# Antibody Fv design against the GGDEF domain of PA2567

The starting design is an antibody Fv that has no reliably modelled position on its target, the GGDEF domain of the *Pseudomonas aeruginosa* cyclic di-GMP phosphodiesterase PA2567.

Target: GALTVIAADLLPLALLNTIIRTLGYPFSNDLMLEARDRIRAELPDFTLYKISPTRFGLLLPRQQQEETESVCLRLLRAFESPVVCRGIPIKANVGLGVLPLADDTLDGDQDWLRLVVSAADDARDRGVGWARYNPP

Starting design: VH: EVQLVQSGAEVKKPGESLKISCKGSGYTRTSYWVAWVRQMPGKGLEWMGMIYLGNSVIRYSPSFQGQVTISADKSITTAYLQWSSLKASDTAMYYCAREPWKKFIYLAYWGQGTLVTVSS VL: DIVMTQTPLSSPVTLGQPASISCRSSQSLDSRYGFTFLSWLQQRPGQPPRLLIYKVSNRASGVPDRFSGSGAGTDFTLKISRVEAEDVGVYYCMQSRDQSLTFGGGTKVEIK

A model of the two together, with the target as the first chain:
């Protein structure tokens, strides 16, 4: 059946690189694990996928489409407080992208991951927290 | 519809232990917080703490940290509030409340309350 | 912790007249994402509290349109355009920022 993909971009890559330079790679890995655990605490019923060094993904089945806004708002709430990693508070800068997938596009040439990541970047850039992919 | 049903009123003596319960009517999801709220006679509302039913992560109000234990059994959608040694000052109405899954708010659904009376 | 201060403590009102309740927080309740962590609860005599308003101005299900909420940042207002007998009770503001909750001290609305 059809799915909705949510991509959660937790930090700009530039900020992650700054954290790596000042606190080290092991710290940055632990930070992302702490962020993962926080998402899992808010949304334990969803499988969480790592997409990139700063991004996680979630899948919502068709029967849960109406719950998309609630899931997004819970994710945003989860990161209102800093992520404490090794006693150091790190303030996330979250953007969430939302992309509904249709059955007839699941096996095509469409690059749905790029589209949902683009929506996440757009949401963060506009400061709205979450956004659906909106084709130009 | 979501309903929260709390255990019945309790009359206790100082020093006794007590565990009260808050059972949700839903049995499909555990991805929500259940809060405990105290209301002393003639007084306002005080948040005691909350528990995420899905993984039992707990947040206590600083005023109640170490004074009570919050726990849950997600298999029966039930949250608990527990004292190891009651004091007369624990006499109060205790409410449980939870957020709706589809709304980004705390305390949209409230239990009927459990009156706890602690007297010698 | 975020401190919530309500005024007035008591609001005696003539039936059919408006009432206004103020709530001030010690810190901004605005989200970085364009919403605000402020709710209003109503507790009628002898009853548990019920959610009245969430996210500053959104009425909960079954709440009449004579109730309205407004505000931003640290200053919020609940208004009842025409007080009815059933509106007697105590009203609380509540913040839910940072997954830590605090209540205002309450405002008693009563018919004089």
């Amino acid at each position: 059946g059809a799915l909705t993909v949510i991509a959660a971009d937790l930090l700009p890559l530039a900020l992650l690189n700054t954290i790596i330079r000042t606190l080290g790679y092991p710290f940055s890995n632990d930070l992302m694990l702490e962020a993962r655990d926080r998402i899992r605490a808010e949304l334990p019923d969803f499988t969480l996928y790592k997409i990139s060094p700063t991004r996680f993904g979630l899948l919502l089945p068709r029967q849960q489409q109406e719950e998309t806004e609630s899931v997004c708002l819970r994710l945003l709430r989860a990161f209102e407080s800093p992520v404490v990693c090794r006693g150091i508070p790190i303030k996330a800068n979250v953007g969430l992208g939302v992309l509904p997938l249709a059955d007839d596009t699941l096996d095509g040439d469409q690059d749905w991951l790029r589209l949902v990541v683009s929506a996440a970047d757009d949401a963060r850039d506009r400061g709205v927290g979450w956004a659906r992919y909106n084709p130009p | 519809e979501v309903q929260l049903v709390q255990s019945g009123a309790e009359v206790k003596k100082p020093g006794e232990s007590l565990k009260i319960s808050c059972k949700g009517s839903g049995y499909t999801r555990t991805s929500y917080w259940v809060a405990w709220v105290r209301q002393m006679p003639g007084k306002g509302l005080e948040w005691m703490g909350m528990i995420y039913l899905g993984n039992s992560v707990i947040r206590y109000s600083p005023s109640f940290q170490g004074q009570v234990t919050i726990s849950a059994d997600k298999s029966i959608t039930t949250a608990y509030l527990q004292w190891s040694s009651l004091k007369a000052s624990d006499t109060a109405m205790y409410y449980c409340a939870r957020e709706p899954w589809k709304k980004f708010i705390y305390l949209a659904y409230w239990g009927q309350g459990t009156l706890v009376t602690v007297s010698s | 912790d975020i401190v919530m201060t309500q005024t007035p403590l008591s609001s005696p009102v003539t039936l059919g007249q408006p009432a206004s309740i103020s709530c001030r927080s010690s810190q901004s309740l605005d989200s970085r994402y364009g919403f605000t962590f402020l709710s209003w609860l109503q507790q009628r005599p002898g009853q548990p509290p019920r959610l009245l308003i969430y996210k500053v101005s959104n009425r909960a299900s079954g709440v009449p349109d004579r109730f309205s909420g407004s505000g931003a940042g640290t200053d919020f207002t609940l208004k009842i355009s025409r007080v009815e007998a059933e509106d007697v009770g105590v009203y609380y503001c509540m913040q839910s920022r940072d997954q830590s909750l605090t209540f205002g001290g309450g405002t008693k609305v009563e018919i004089k």

HC and LC denote the binder's heavy and light chains, each numbered sequentially. Every step mutates the parent, the best design so far. All structures and effects on binding are computed, not measured.

## The CDR-L1 loop

Step 1 mutates LC aspartate 30 to leucine, with no settled pose to show what the aspartate touches. Predicted binding is about the same, and the parent stays. The mutant's placement is also uncertain.

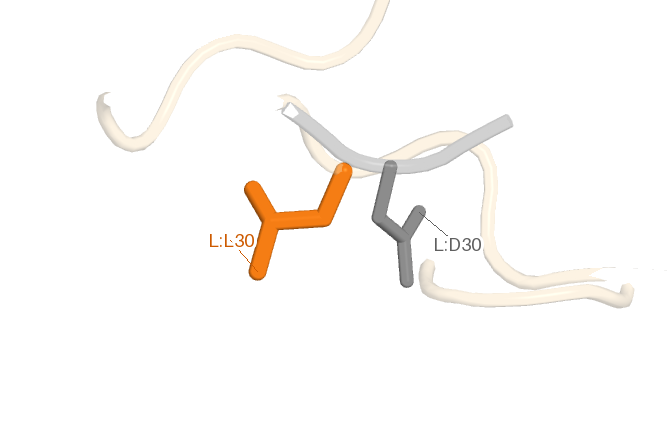
LC aspartate 30 to leucine, with the old side chain gray and the new one orange; target residues, blue in close-ups, are too distant to appear here. In every panel, a dashed line is a polar contact in that particular model; a bond that most other predictions lack is treated as absent in the text.

Step 2 changes LC tyrosine 33 to asparagine, replacing a ring whose partners are unknown. The mutant comes out behind in the prediction. Aromatic surface may matter here, but no dependable pose confirms it.

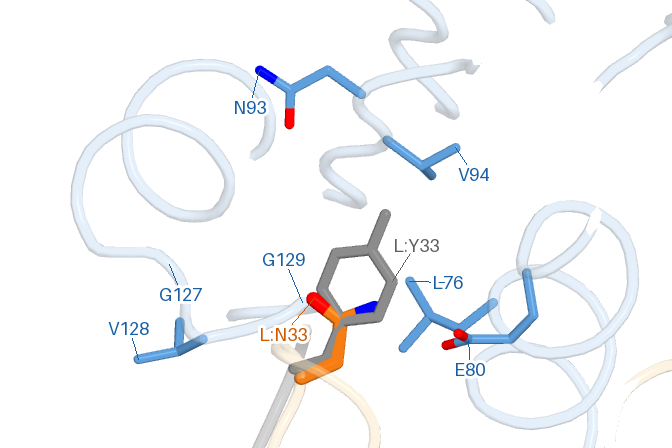
LC tyrosine 33 to asparagine, with target residues including Leu76, Val128 and Gly129.

Step 3 takes LC serine 31 to alanine, removing a hydroxyl with no established contact. It is predicted to bind worse, and the structure is too uncertain to say why.

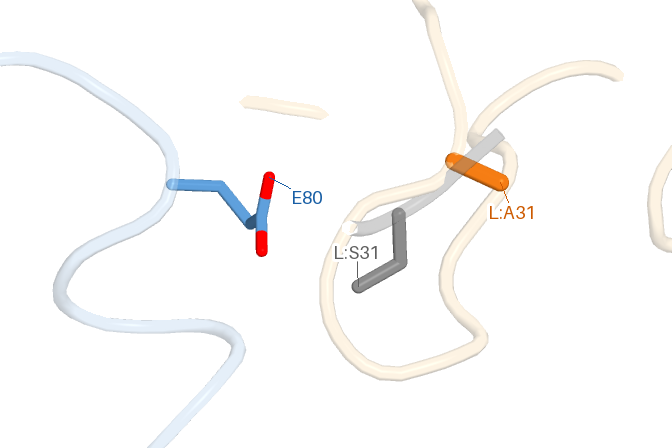
LC serine 31 to alanine, with target Glu80.

## The HC loops and CDR-L3

Step 4 reverses a charge in CDR-H1, HC arginine 29 to glutamate, where the parent's contacts are undefined. The prediction puts this behind the parent, again without a trustworthy pose to explain it.

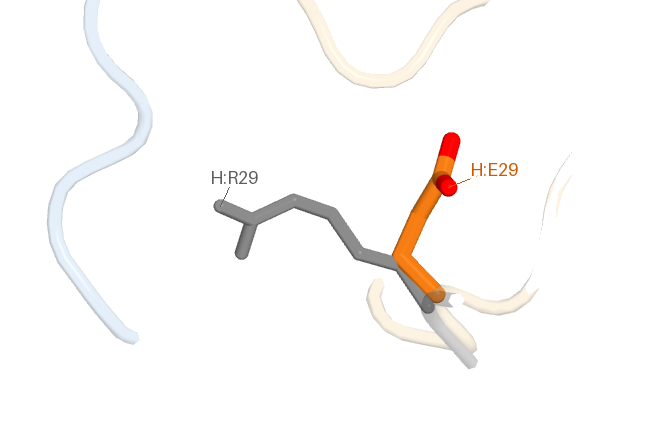
HC arginine 29 to glutamate, with the parent overlaid on the new pose and no target residue in range.

Step 5 combines HC glutamate 99 to arginine and HC tryptophan 101 to glutamine in CDR-H3 with LC glutamine 99 to tyrosine in CDR-L3. None of the old residues has assignable partners. The trio is predicted to bind worse, so the starting design remains the parent. Placement stays unresolved, and no single mutation can be blamed.

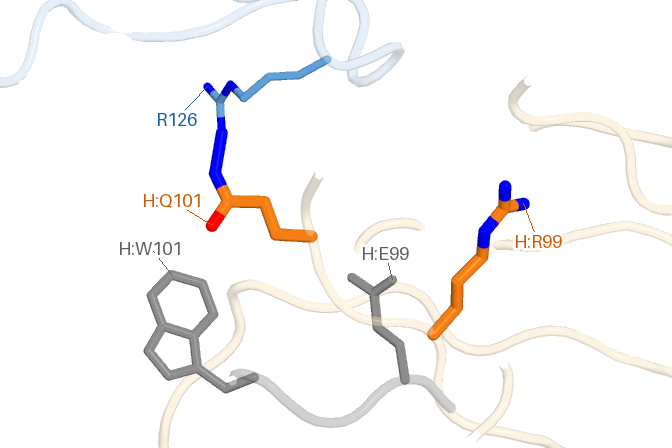
HC tryptophan 101 to glutamine and glutamate 99 to arginine, with target Arg126 and the parent overlaid on the new pose.

Step 6 mutates HC tyrosine 52 to asparagine in CDR-H2, another site without defined contacts. This design comes out ahead in the prediction and becomes the parent. The Fv now has a credible pose, with HC Asn52 hydrogen-bonding to the backbone of target Ala41. A short amide plausibly fits at this helix end more easily than a bulky ring.

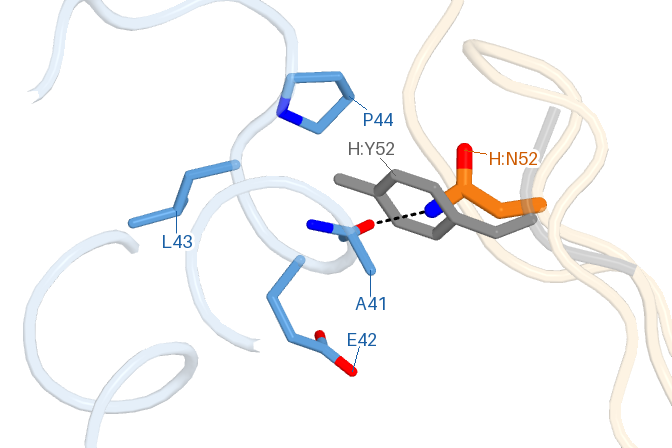
HC tyrosine 52 to asparagine, with target Ala41, Glu42, Leu43 and Pro44.

Step 7 changes HC lysine 103 to proline, HC phenylalanine 104 to tyrosine and LC arginine 97 to asparagine. In the parent, the lysine grazes target Ser70, the phenylalanine rests on target Leu73 and Arg77, and LC Arg97 forms a salt bridge with target Glu80. The combination is predicted to bind better, and all three mutations carry forward.

In a shifted pose, HC Pro103 lies against target Ser70, Leu73 and Arg74, while HC Tyr104 keeps the ring contacts and hydrogen-bonds to target Glu80. LC Asn97 has no stable partner, and LC Ser31 loses its own bond to that glutamate. Proline may give CDR-H3 a compact, rigid surface against the helix while the tyrosine hydroxyl takes over at target Glu80, but this step cannot divide the credit.

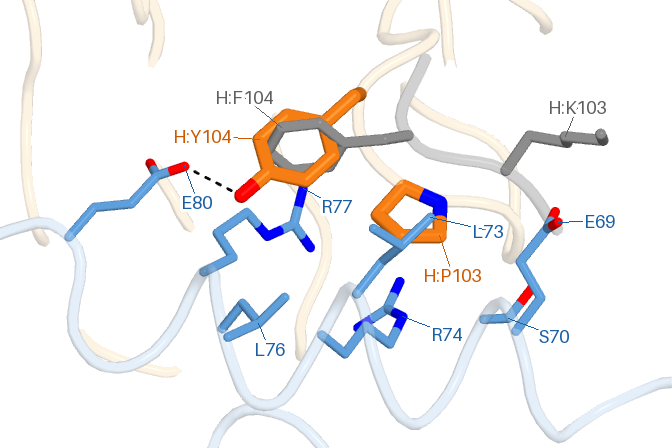
HC phenylalanine 104 to tyrosine and lysine 103 to proline, with target residues including Ser70, Leu73, Arg74, Arg77 and Glu80.

Step 8 takes LC serine 100 to proline, at a position with no lasting target contact. The prediction is level, and serine stays. Proline finds no partner either, and gains and losses among the HC contacts appear to cancel.

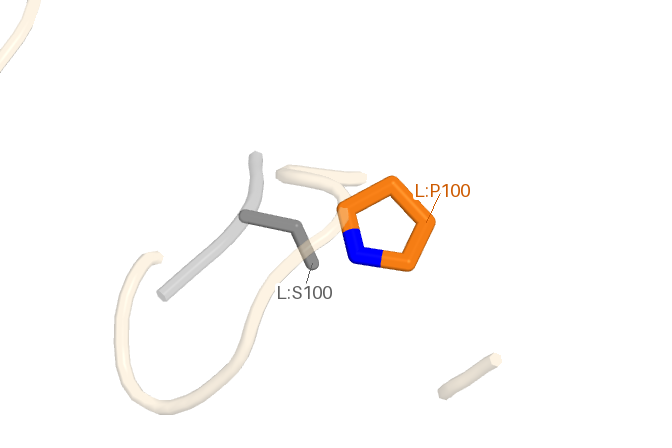
LC serine 100 to proline, with the parent overlaid on the new pose and no target residue nearby.

## CDR-L1 and the target loop around Val128

Step 9 mutates LC arginine 32 to asparagine; the arginine only brushes target Gly127 and Val128. Predicted binding hardly moves, and the parent is kept. The amide residue hydrogen-bonds to the backbone of target Gly127, but LC Phe35 slips off target Leu73, perhaps an even trade.

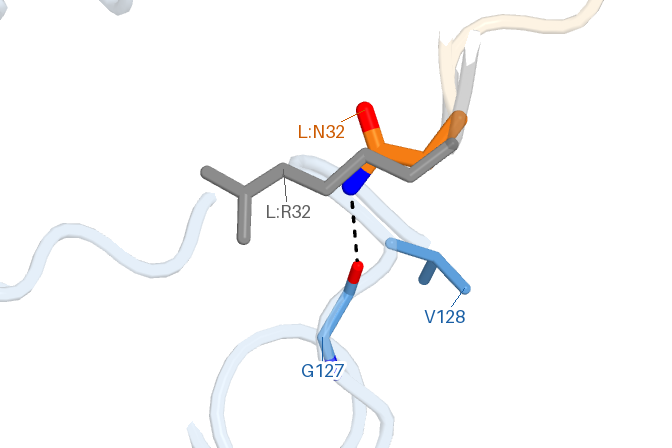
LC arginine 32 to asparagine, with target Gly127 and Val128.

Step 10 changes LC tyrosine 33 to tryptophan, enlarging a ring that sits on target Leu76 and Gly129. The two designs roughly tie in the prediction, so tyrosine remains. Tryptophan keeps both contacts and adds target Val128, while HC Arg29 loses its salt bridge to target Asp45. The site seems to accept either aromatic.

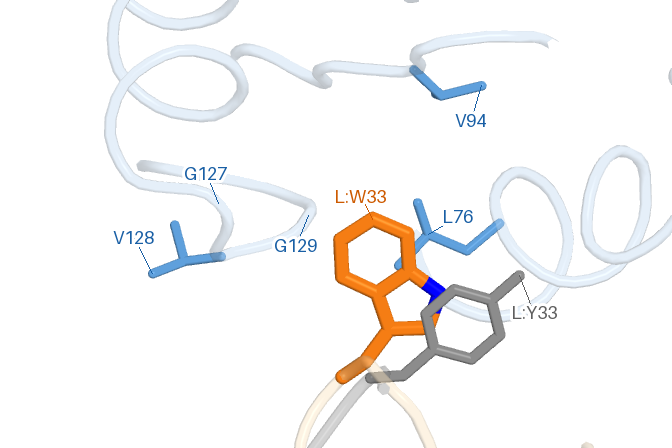
LC tyrosine 33 to tryptophan, with target residues including Leu76, Val128 and Gly129 and the parent overlaid on the new pose.

## The target helix around Leu73

Step 11 combines HC proline 103 to lysine, HC tyrosine 104 to phenylalanine and LC aspartate 98 to phenylalanine. The HC pair covers target Ser70, Leu73, Arg74 and Arg77 and bonds to Glu80, while the aspartate has no consistent partner. The mutant comes out behind in the prediction.

The pose moves, and LC Phe98 meets target Arg38, Glu42 and Ala78. HC Phe104 stays on the helix without the hydrogen bond, HC Lys103 makes only a backbone bond to target Ser70, and HC Trp101 loses contacts. The new LC packing probably fails to offset a looser CDR-H3.

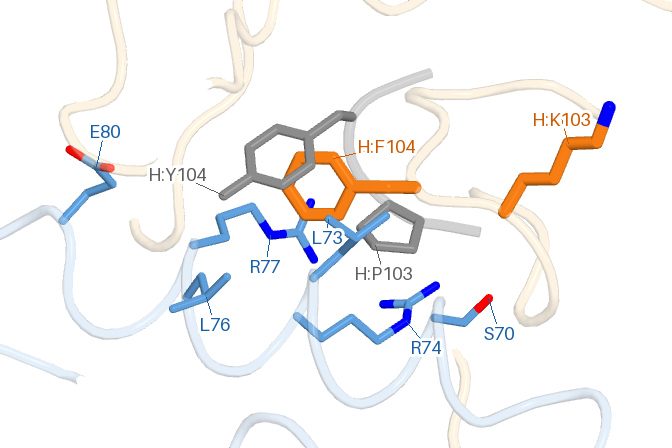
HC tyrosine 104 to phenylalanine and proline 103 to lysine, with target residues including Ser70, Leu73, Arg77 and Glu80.

Step 12 mutates only HC tyrosine 104 to arginine, replacing the ring that touches target Leu73 and Arg77 and bonds to Glu80. It is predicted to bind worse. The arginine keeps target Leu73 but pairs with Glu69, and as the Fv shifts, HC Trp101 leaves target Phe46 and HC Pro103 leaves target Ser70. The new salt bridge may draw the loop away from a better fit.

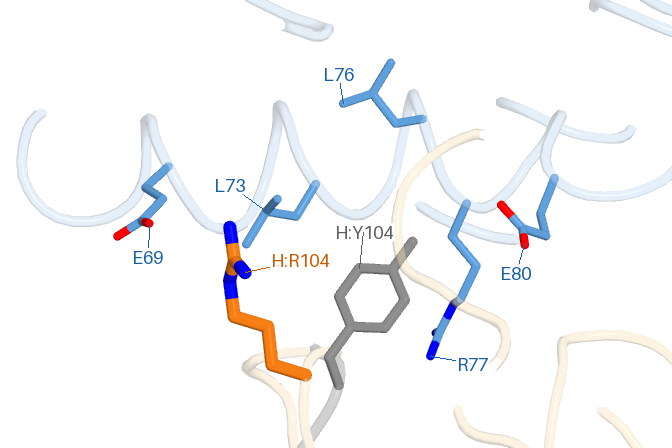
HC tyrosine 104 to arginine, with target Glu69, Leu73, Leu76, Arg77 and Glu80.

Step 13 takes HC tryptophan 33 to threonine, where the ring just reaches target Arg77. The prediction shows no clear difference, and the parent stands. Threonine makes no persistent contact and nearby interactions reshuffle, suggesting that the large ring contributes little.

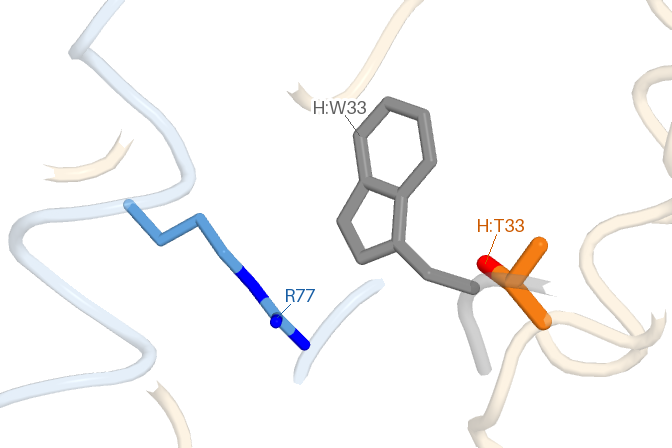
HC tryptophan 33 to threonine, with target Arg77.

Step 14 changes LC lysine 55 to tyrosine in CDR-L2, where the lysine forms a salt bridge with target Glu69. The mutant comes out far ahead in the prediction and becomes the parent.

The tyrosine only skims target Leu73, too little to explain the gain. Elsewhere, LC Tyr33 gains a backbone hydrogen bond to target Trp130, and LC Gln99 settles on target Arg77 and bonds to Glu80. The benefit may be indirect: an interfacial lysine is costly to strip of water, and replacing it could let the LC seat better.

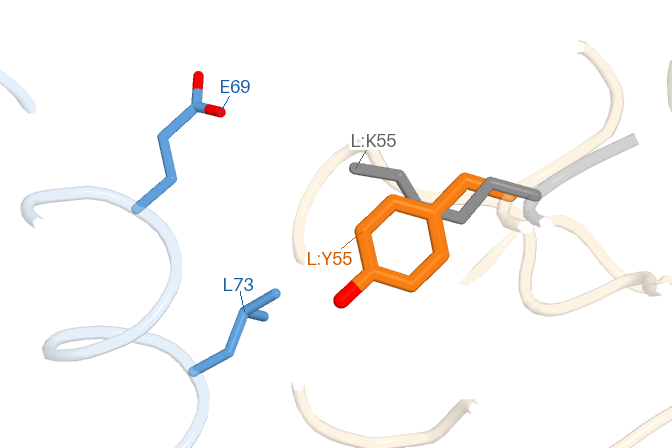
LC lysine 55 to tyrosine, with target Glu69 and Leu73.

Step 15 combines HC tyrosine 104 to phenylalanine, LC phenylalanine 37 to leucine and LC glutamine 99 to arginine. The tyrosine and glutamine both touch target Arg77 and hydrogen-bond to Glu80, while LC Phe37 leans on target Leu73. This set is predicted to bind worse.

HC Phe104 retains only target Arg77, LC Leu37 loses contact, and LC Arg99 bonds to the backbone of target Glu80. Weaker engagement of that glutamate's side chain and thinner cover over target Leu73 are likely causes, though they cannot be separated.

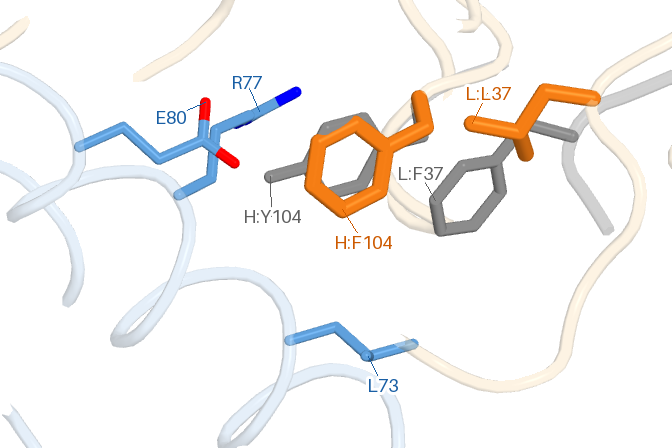
HC tyrosine 104 to phenylalanine and LC phenylalanine 37 to leucine, with target Leu73, Arg77 and Glu80.

Step 16 mutates HC tryptophan 33 to tyrosine, HC proline 100 to aspartate and HC proline 103 to lysine. The first two lightly touch target Arg77 and Arg74 respectively, and the third fits against target Ser70, Leu73 and Arg74. The prediction places the mutant behind the parent.

In an altered pose, HC Tyr33 and Lys103 hold no regular contact, HC Asp100 merely grazes target Arg74, and HC Glu99 loses its salt bridge to target Arg77. Lost proline packing would fit steps 7 and 11, although HC position 103 is never changed alone.

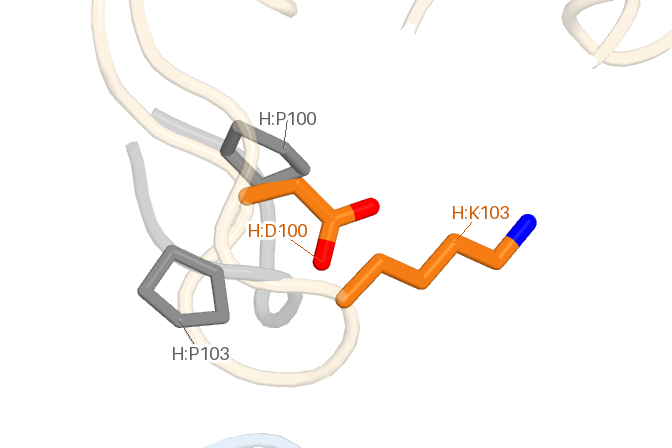
HC proline 103 to lysine and proline 100 to aspartate, with the parent overlaid on the new pose and no target residue close enough to show.

## The whole interface

The best design comes from step 14 and is predicted to bind far better than the start, with a confidently modelled interface. It carries HC Asn52, Pro103 and Tyr104 and LC Tyr55 and Asn97.

Final design: VH: EVQLVQSGAEVKKPGESLKISCKGSGYTRTSYWVAWVRQMPGKGLEWMGMINLGNSVIRYSPSFQGQVTISADKSITTAYLQWSSLKASDTAMYYCAREPWKPYIYLAYWGQGTLVTVSS VL: DIVMTQTPLSSPVTLGQPASISCRSSQSLDSRYGFTFLSWLQQRPGQPPRLLIYYVSNRASGVPDRFSGSGAGTDFTLKISRVEAEDVGVYYCMQSNDQSLTFGGGTKVEIK

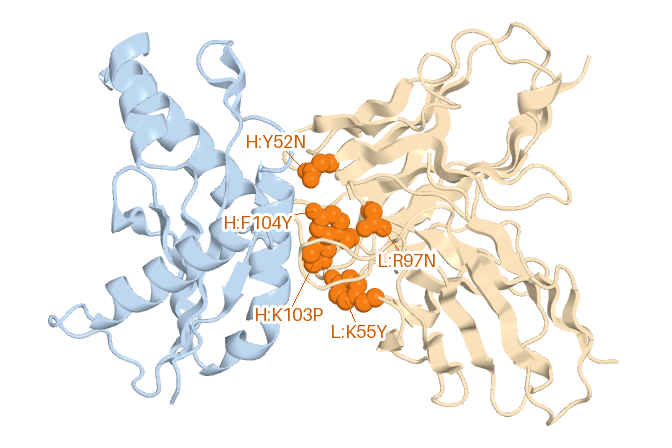
The final complex, with the target pale blue, the binder pale orange and side chains that differ from the start as orange spheres.

The predictions favor a binder that covers the target helix around Leu73 with rings: HC Trp101 and Pro103, together with aromatics at LC 33, 35 and 37. Around that patch they favor an acid at HC 99 for target Arg74 and Arg77, and neutral hydrogen-bond donors, HC Tyr104 and LC Gln99, for target Glu80. At the rim, HC Arg29, Thr30 and Ser31 hold the target stretch from Ala41 to Asp45. Asparagine is preferred to tyrosine at HC 52, and tyrosine to lysine at LC 55, although neither position is a main contact in the final model.

The predictions argue against long cations at HC 104 or LC 55, even when they pair with target Glu69, and less certainly against lysine at HC 103 or removing the LC aromatics. The mutations tried at LC 30, 32 and 100 and HC 33 bring no predicted gain.